Substitutions in a minibinder against nucleoid-associated protein Acid345_1974

The target was the bacterial nucleoid-associated protein Acid345_1974.

Target sequence: MGGFNLNEMMAAAKQHAEELQKKMAQTVIEATAGGGSVTVKMNGQKQLLSIKIDPEVVKSGDVEMLQDLVTAAVNEGSRRVDQAMQSNLSGMMGGMGLPGF

Starting binder: SDLFAEIVAAAFEPVIRQVERRLEEEREEARRHGGTPRARSAIRLLEFVLSLLEALLRELRRNPTPETAILLFSLMVEIIQTAKERLERNDDN

Predicted complex (target, then binder):
Amino acid sequence: MGGFNLNEMMAAAKQHAEELQKKMAQTVIEATAGGGSVTVKMNGQKQLLSIKIDPEVVKSGDVEMLQDLVTAAVNEGSRRVDQAMQSNLSGMMGGMGLPGF
Amino acid sequence: SDLFAEIVAAAFEPVIRQVERRLEEEREEARRHGGTPRARSAIRLLEFVLSLLEALLRELRRNPTPETAILLFSLMVEIIQTAKERLERNDDN
């Protein structure tokens, strides 16, 4: 199959995959819990970048509530990352002209 | 991360179906017109592409890490782009 060089395609795919991983790492997703009492930032690789906690929640002294809010914010962040990546993949497939194959 | 690999695997399915549809169209055309060299070349290419995509999907399901998903998605993109270019050159001849 002339022009179907698997070694060249694999090298291009690896380079593209590296660029995509970098773009995912640079993508920032924000999520909240408790009406904004806890805010997390997460990147497209699901690394936590920051957690912000409203001082008033800390002052309450309810440690279990704070733990639950942090857990909820992180889980919502993870869900939003998945949604963003799904939308990205769908857009990339459309932009490649795959339906026109 | 497990969900990401599932999303990528799901993205393979419509691509495979599109390749299957195009392969059947080429086989129908070959039956109507006696299997021209152009038609035989297109059929061989599409059969090869389909086998590659199915193998990539099997590998992704066997090893569903985010790293594998990203690489196999990128390879699917390269395979489809190359196949489209080859079919266009074939049609021009």

Nothing was measured at the bench: every structure and every effect on binding was a computed prediction.

Round 1 changed the binder's Pro14 to Glu, Leu71 to Phe and Ile79 to Leu. On the target, Pro14 had grazed Met93, Leu71 had touched Ala13 and Lys14, and Ile79 had met Phe4 and Met9. Predicted affinity held steady, and the starting design remained the current lead. Phe71 also reached target Met10, but losses elsewhere may have offset that.

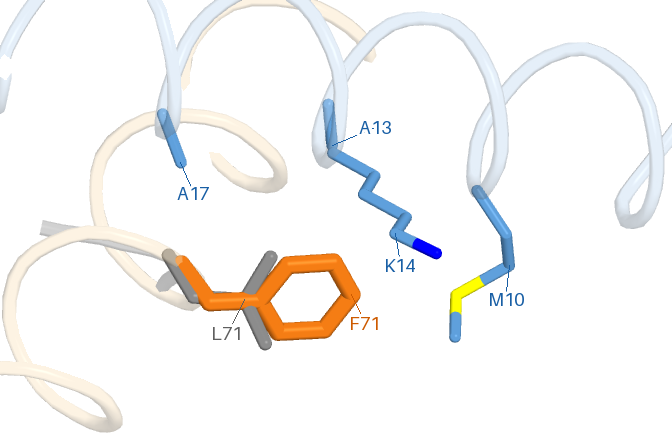
Leu71 to Phe beside target Met10, Ala13 and Lys14, with the old side chain gray, the new one orange and target residues blue. Only one of the repeated predictions is pictured each time, with dashes for its possible hydrogen bonds; only those that persist from model to model count as bonds in the text.

Round 2 changed Ser74 to Val and Ile80 to Pro in the binder's third helix. Ser74 had hydrogen-bonded to target His16, and Ile80 had touched target Phe101. Given these substitutions, the variant was expected to fall short of the current lead. It could not be placed reliably on the target. Valine cannot make that bond and proline disrupts helices, so either could have contributed.

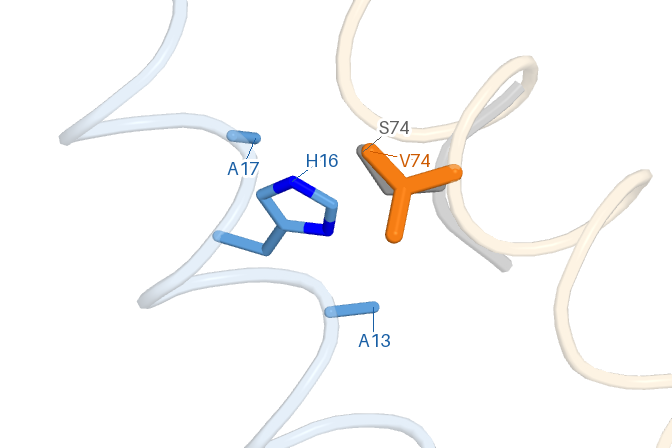
Ser74 to Val beside target Ala13, His16 and Ala17.

Round 3 changed binder Leu52 to Tyr and Phe73 to Tyr. The leucine had touched target Phe4, and the phenylalanine target Leu89, Met92 and Met93. With both made, the binder was predicted to bind worse, and its position became uncertain. These greasy patches may have had no room or partner for a hydroxyl.

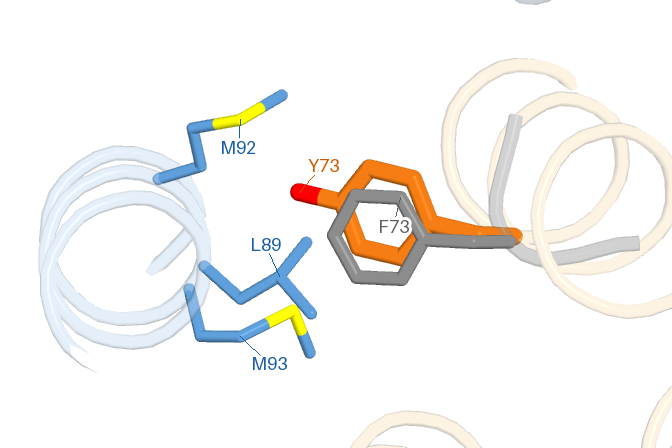
Phe73 to Tyr beside target Leu89, Met92 and Met93.

Round 4 changed only Ile70 to Phe, where the binder's third helix met target Ala17, Leu20, Gln21 and Met24. Through this substitution, predicted affinity rose, and the variant became the current lead. The ring lost Ala17 but kept the other partners, probably covering their nonpolar surfaces more fully.

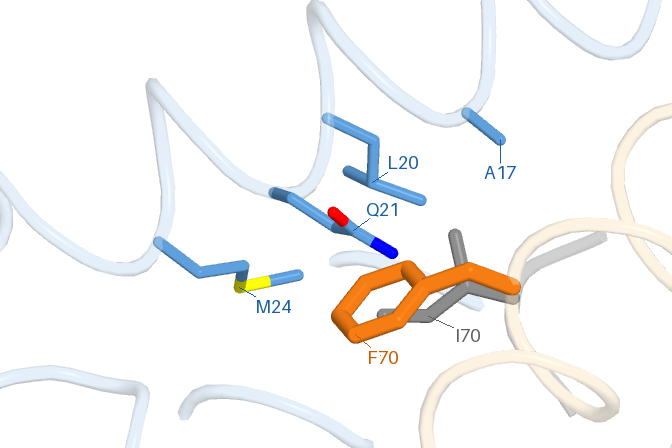
Ile70 to Phe beside target Ala17, Leu20, Gln21 and Met24.

Round 5 changed Phe4 to Ser, Gln18 to Asn and Arg22 to Lys in the binder's first helix. These had touched, respectively, target Met85, Leu98 and Phe101, and Phe101 again through a backbone hydrogen bond. The variant was expected to equal the current lead and was not kept. Lys22 lost the bond while Asn18 made one to the backbone of target Pro99, perhaps an even trade.

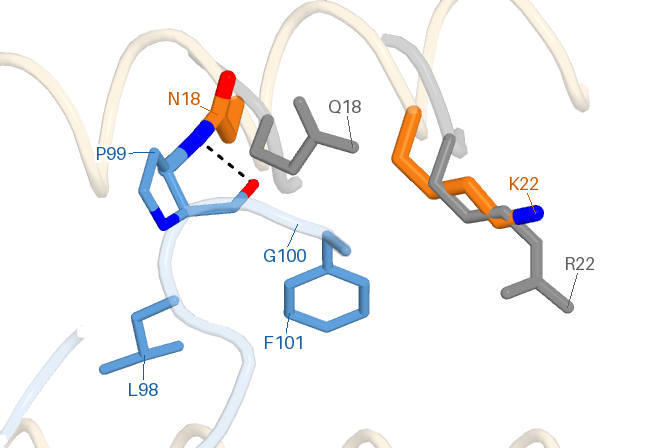
Gln18 to Asn and Arg22 to Lys beside target Leu98, Pro99 and Phe101.

Round 6 changed binder Phe4 to Ser, Phe48 to Tyr and Phe73 to Glu. On the target, the first ring had touched Met85, the second Met1 and Phe4, and the third Leu89, Met92 and Met93. So altered, the binder was predicted to bind far worse, with no dependable placement. Since Ser4 had been tolerated, burying a charge at position 73 seemed the likeliest cause.

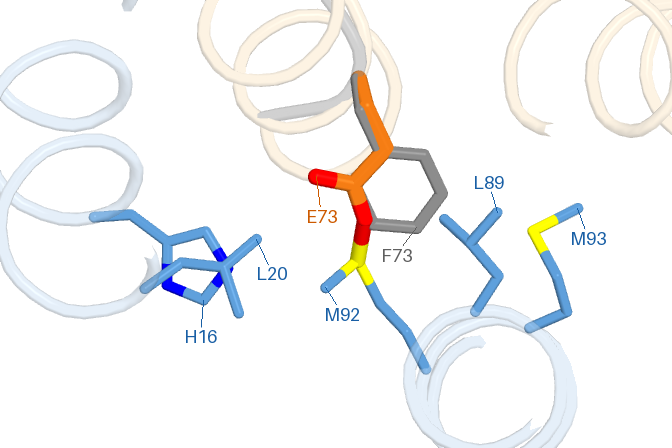
Phe73 to Glu beside target Leu89, Met92 and Met93.

Round 7 changed binder Ala11 to Phe and Arg44 to Glu. Ala11 had touched target Met93, and Arg44 had only brushed target Met1. Computed affinity stayed level, leaving the current lead in place. Phe11 spread across target Gln86, Leu89, Ser90 and Met93, and Glu44 made no lasting contact. The wider coverage brought no evident benefit here.

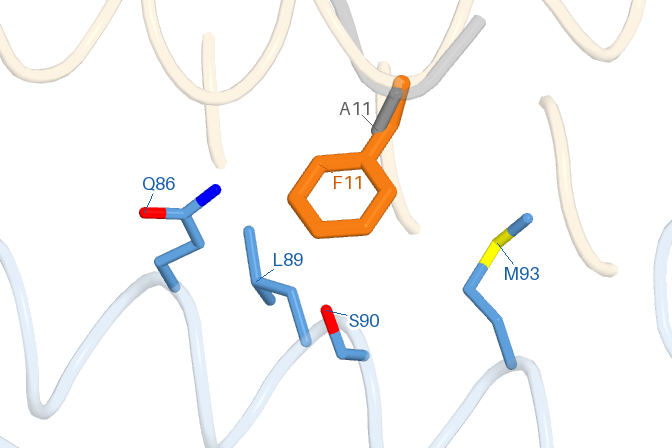
Ala11 to Phe beside target Gln86, Leu89, Ser90 and Met93.

Round 8 changed binder Phe48 to Tyr, against target Met1 and Phe4, and binder Ala83 to Met, against target Phe101. Given this pair, the variant was expected to match the current lead and was set aside. Both kept their partners, suggesting room for slightly larger side chains.

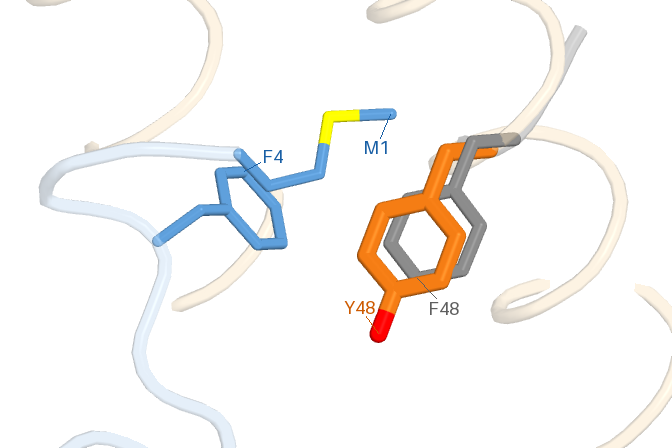
Phe48 to Tyr beside target Met1 and Phe4.

Round 9 changed binder Phe4 to Ile, Arg22 to Gln and Leu45 to Glu. Their target partners had been Met85, Phe101 and Phe4, respectively. With all three made, the binder was predicted to bind worse. Ile4 and Gln22 lost contact, Glu45 only skimmed target Phe4, and binder Val19 and Leu46 left target Phe101. The grip on both target ends had probably loosened.

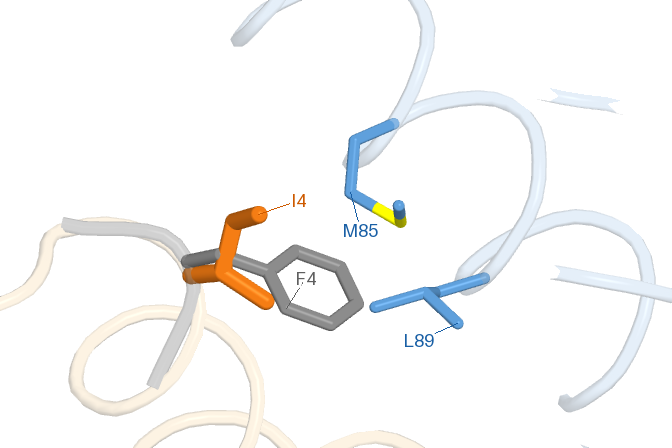
Binder Phe4 to Ile beside target Met85 and Leu89.

Round 10 changed binder Phe4 to Ala and Glu78 to Pro, which had touched target Met85 and target Ala12 and Ala13, respectively. Predicted affinity fell sharply, and no trustworthy complex emerged. Proline lacks the backbone hydrogen a helix needs and may have distorted the third helix, though its share was not isolated.

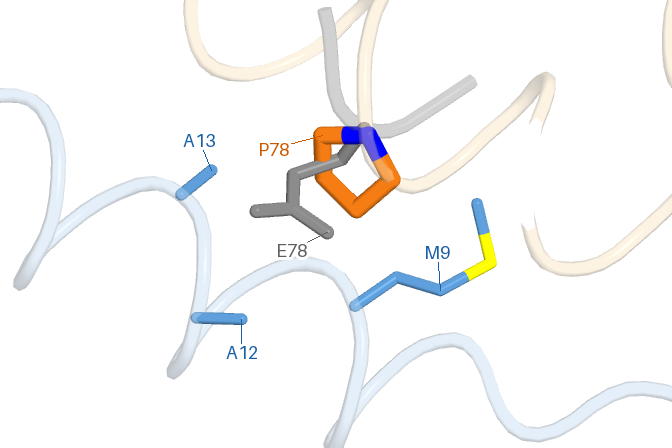
Glu78 to Pro beside target Met9, Ala12 and Ala13.

Round 11 changed binder Phe48 to Tyr, against target Met1 and Phe4, and binder Leu71 to Phe, against target Met10, Ala13 and Lys14. This variant was expected to surpass the current lead, and replaced it. Both rings kept those partners, while binder Leu52, Thr82 and Arg86 gained target Leu6, Met9 and Gly2, respectively. Binder Ser74 lost its hydrogen bond. Each substitution had appeared in a neutral variant, so the closer fit apparently depended on context.

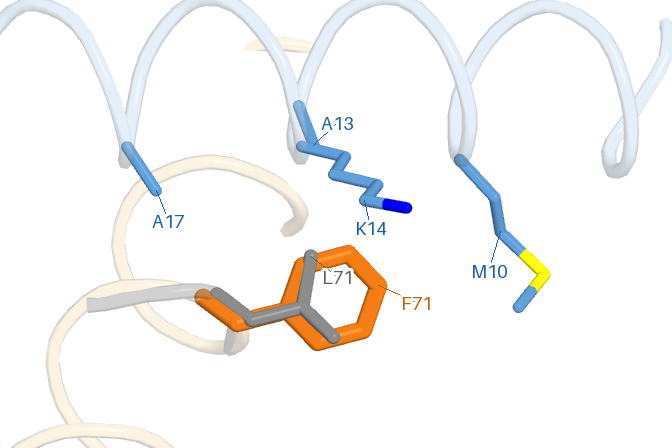
Leu71 to Phe beside target Met10, Ala13 and Lys14.

Round 12 changed binder Arg44 to Glu, Glu78 to Asp and Lys84 to Arg. On the target, Arg44 had grazed Met1, Glu78 had touched Met9 and Ala12, and Lys84 had lain against Phe101 while bonding to the Gly97 backbone. With these made, the binder was predicted to bind far worse. Asp78 and Arg84 bonded to the backbone of target Ala13 and Met96, respectively, but gave up their packing. That loss probably mattered, since Glu44 had been tolerated before.

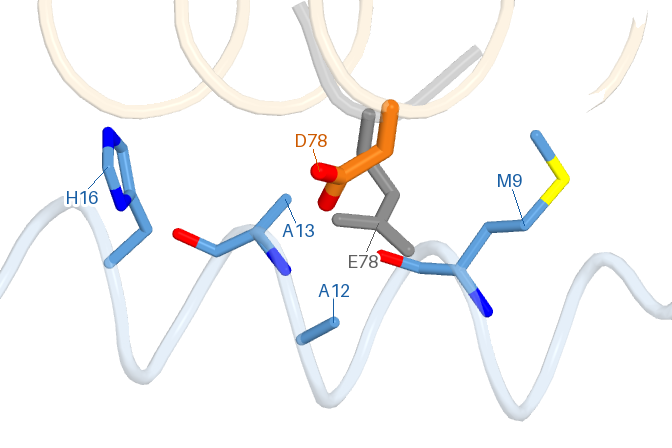
Glu78 to Asp beside target Met9, Ala12, Ala13 and His16.

Round 13 changed binder Ser1 to Met, Glu67 to Asn and Leu75 to Met. Ser1 had been free, Glu67 had brushed target Gln21, and Leu75 had covered target Met9, Met10 and Ala13. Through these substitutions, modelled affinity fell. Asn67 hydrogen-bonded to Gln21, but Met75 lost Met9 and binder Leu52 lost target Leu6. Again, added polar bonds seemed not to repay lost packing.

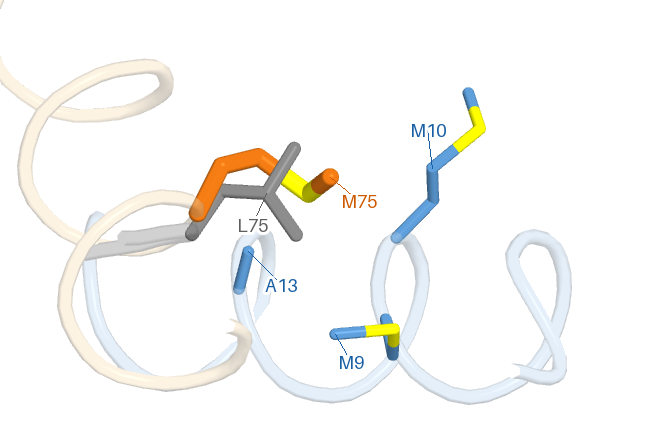
Leu75 to Met beside target Met9, Met10 and Ala13.

Round 14 changed Leu3 to Ala and Gln18 to Ala in the binder's first helix. Leu3 had touched target Asp82, and Gln18 target Leu98 and Phe101. The variant was expected to outdo the current lead and took its place. Ala3 only grazed the target and Ala18 kept Leu98, while binder Phe4 and Ile7 gained target Val81 and Asp82, respectively. Small, helix-favoring residues may have let this helix settle closer.

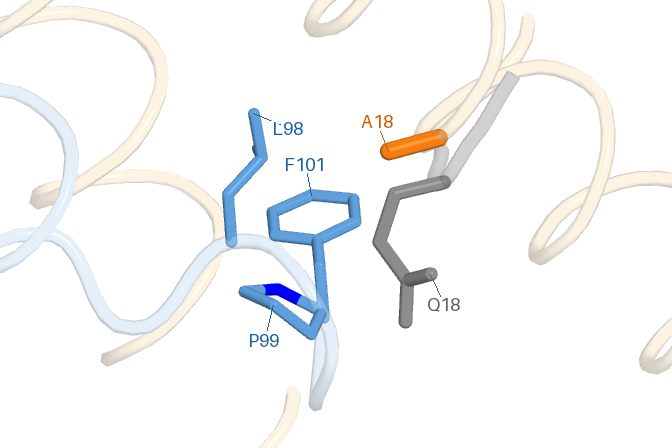
Gln18 to Ala beside target Leu98, Pro99 and Phe101.

Round 15 changed binder Pro14 to Leu and Tyr48 to His. Pro14 had skimmed target Met93 and Leu98, and Tyr48 had covered target Met1 and Phe4. With both made, the binder was predicted to bind worse. Leu14 rested against Met93, but His48 lost Met1, and the round 14 contacts with Val81 and Asp82 disappeared. A smaller, more polar ring may have suited the target's N-terminus less well.

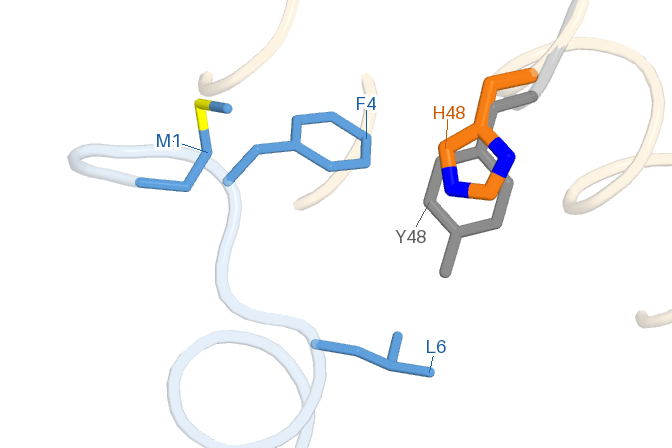
Tyr48 to His beside target Met1, Phe4 and Leu6.

Round 16 changed binder Glu78 to Pro alone. The glutamate had touched target Met9, Ala12 and Ala13 and hydrogen-bonded to His16. Predicted affinity fell. Pro78 kept only Met9, and binder Ile79 lost that residue. Together with the aspartate variant, this suggested a need for a long side chain on an undisturbed helix.

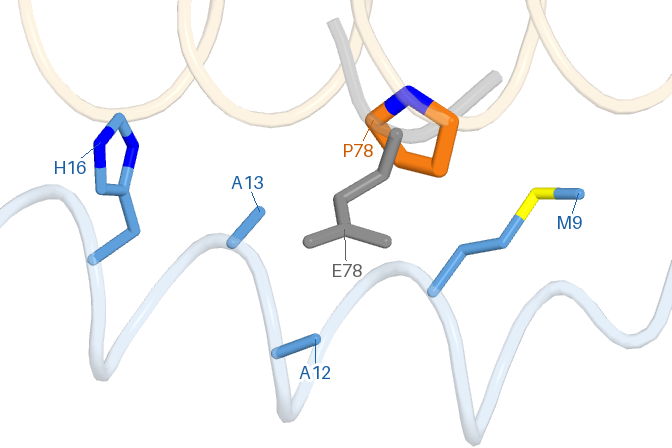
Glu78 to Pro beside target Met9, Ala12, Ala13 and His16.

Round 17 changed binder Phe4 to Ala, Ala11 to Phe and Glu85 to Arg. Phe4 had touched target Lys46, Val81 and Met85, Ala11 had touched target Met93, and Glu85 had been free. Given these substitutions, the variant was expected to surpass the current lead, and succeeded it. Ala4 kept Met85, Phe11 covered target Leu89, Ser90 and Met93, and Arg85 stayed clear. Shifting bulk along the first helix may have improved the fit, although no substitution was isolated.

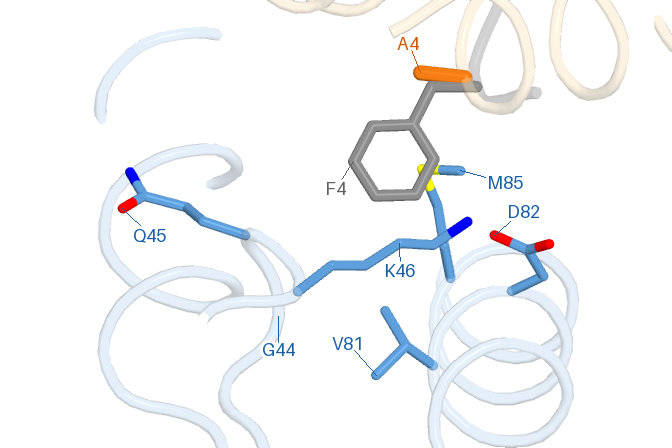
Binder Phe4 to Ala beside target Lys46, Val81 and Met85.

Round 18 changed binder Ser74 to Gln, facing target Ala13 and Ala17. With this made, the binder was predicted to bind equally well, and the current lead stayed. Gln74 also reached target His16, so the site apparently had room for a longer polar residue without rewarding it.

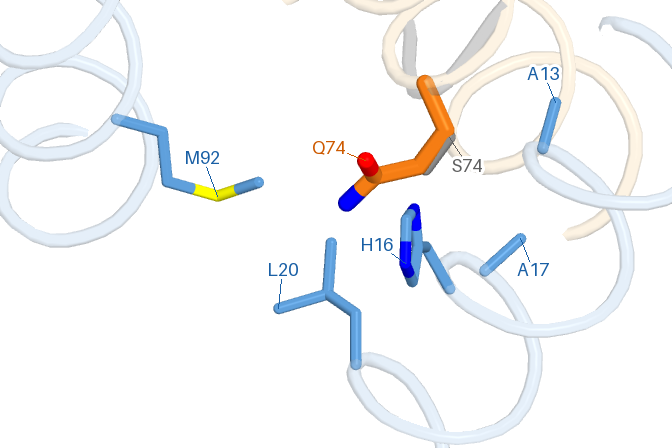
Ser74 to Gln beside target Ala13, His16 and Ala17.

Round 19 changed binder Arg44 to Glu, which had grazed target Met1, and binder Pro66 to Arg, which had lacked a steady partner. Computed affinity held steady, and neither substitution was kept. Glu44 still grazed Met1, and Arg66 bonded to the backbone of target Gly44, a gain perhaps cancelled by lost contacts with target Leu6 and Ala17.

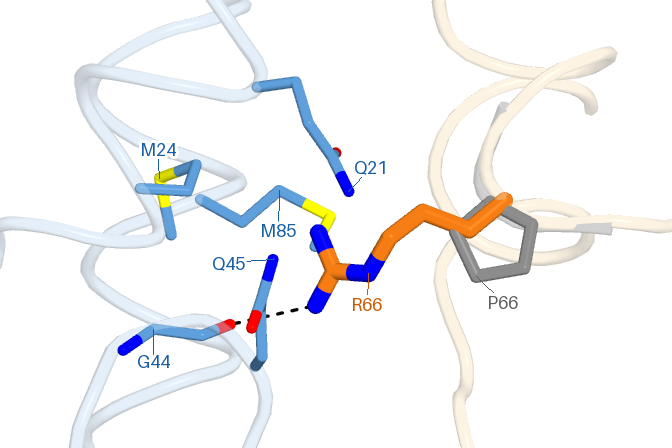
Pro66 to Arg beside target Gln21, Met24 and Gly44.

The best design came from round 17, carrying the substitutions of rounds 4, 11, 14 and 17. It had a confidently modelled interface and was predicted to bind far better than the start.

Final binder: SDAAAEIVAAFFEPVIRAVERRLEEEREEARRHGGTPRARSAIRLLEYVLSLLEALLRELRRNPTPETAFFLFSLMVEIIQTAKRRLERNDDN

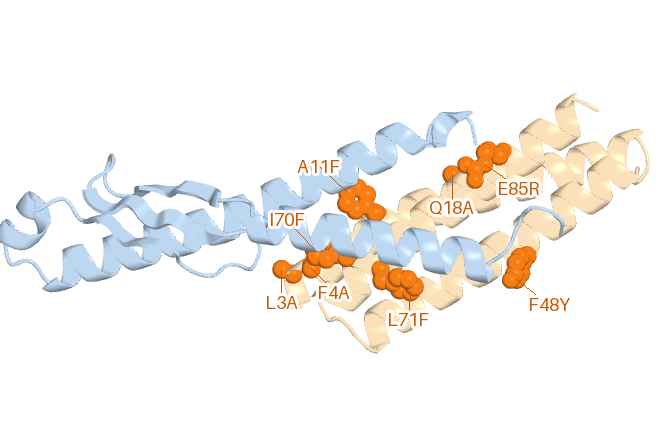
The final complex, with the target pale blue, the binder pale orange and side chains differing from the start as orange spheres.

The predictions favored a largely hydrophobic face centered on the binder's third helix. Phe70, against target Leu20, Gln21 and Met85, was the only improvement isolated. Binder Phe71 and Leu75 covered the target's Met9 to Lys14 stretch, and Phe73 met target Leu89, Met92 and Met93. Long side chains at binder Glu78, Lys84 and Arg22 combined packing with hydrogen bonds to target His16 or the backbone of the target's tail. In the second helix, Leu45, Tyr48 and Leu52 surrounded target Phe4. In the first, alanines at 3, 4 and 18 and an aromatic at 11 were favored in combination.

The predictions argued against proline within the third helix and shortening Glu78. Less certainly, since these came with other substitutions, they disfavored polar groups at binder position 73, charge at 45, histidine at 48, and trading nonpolar packing for extra hydrogen bonds.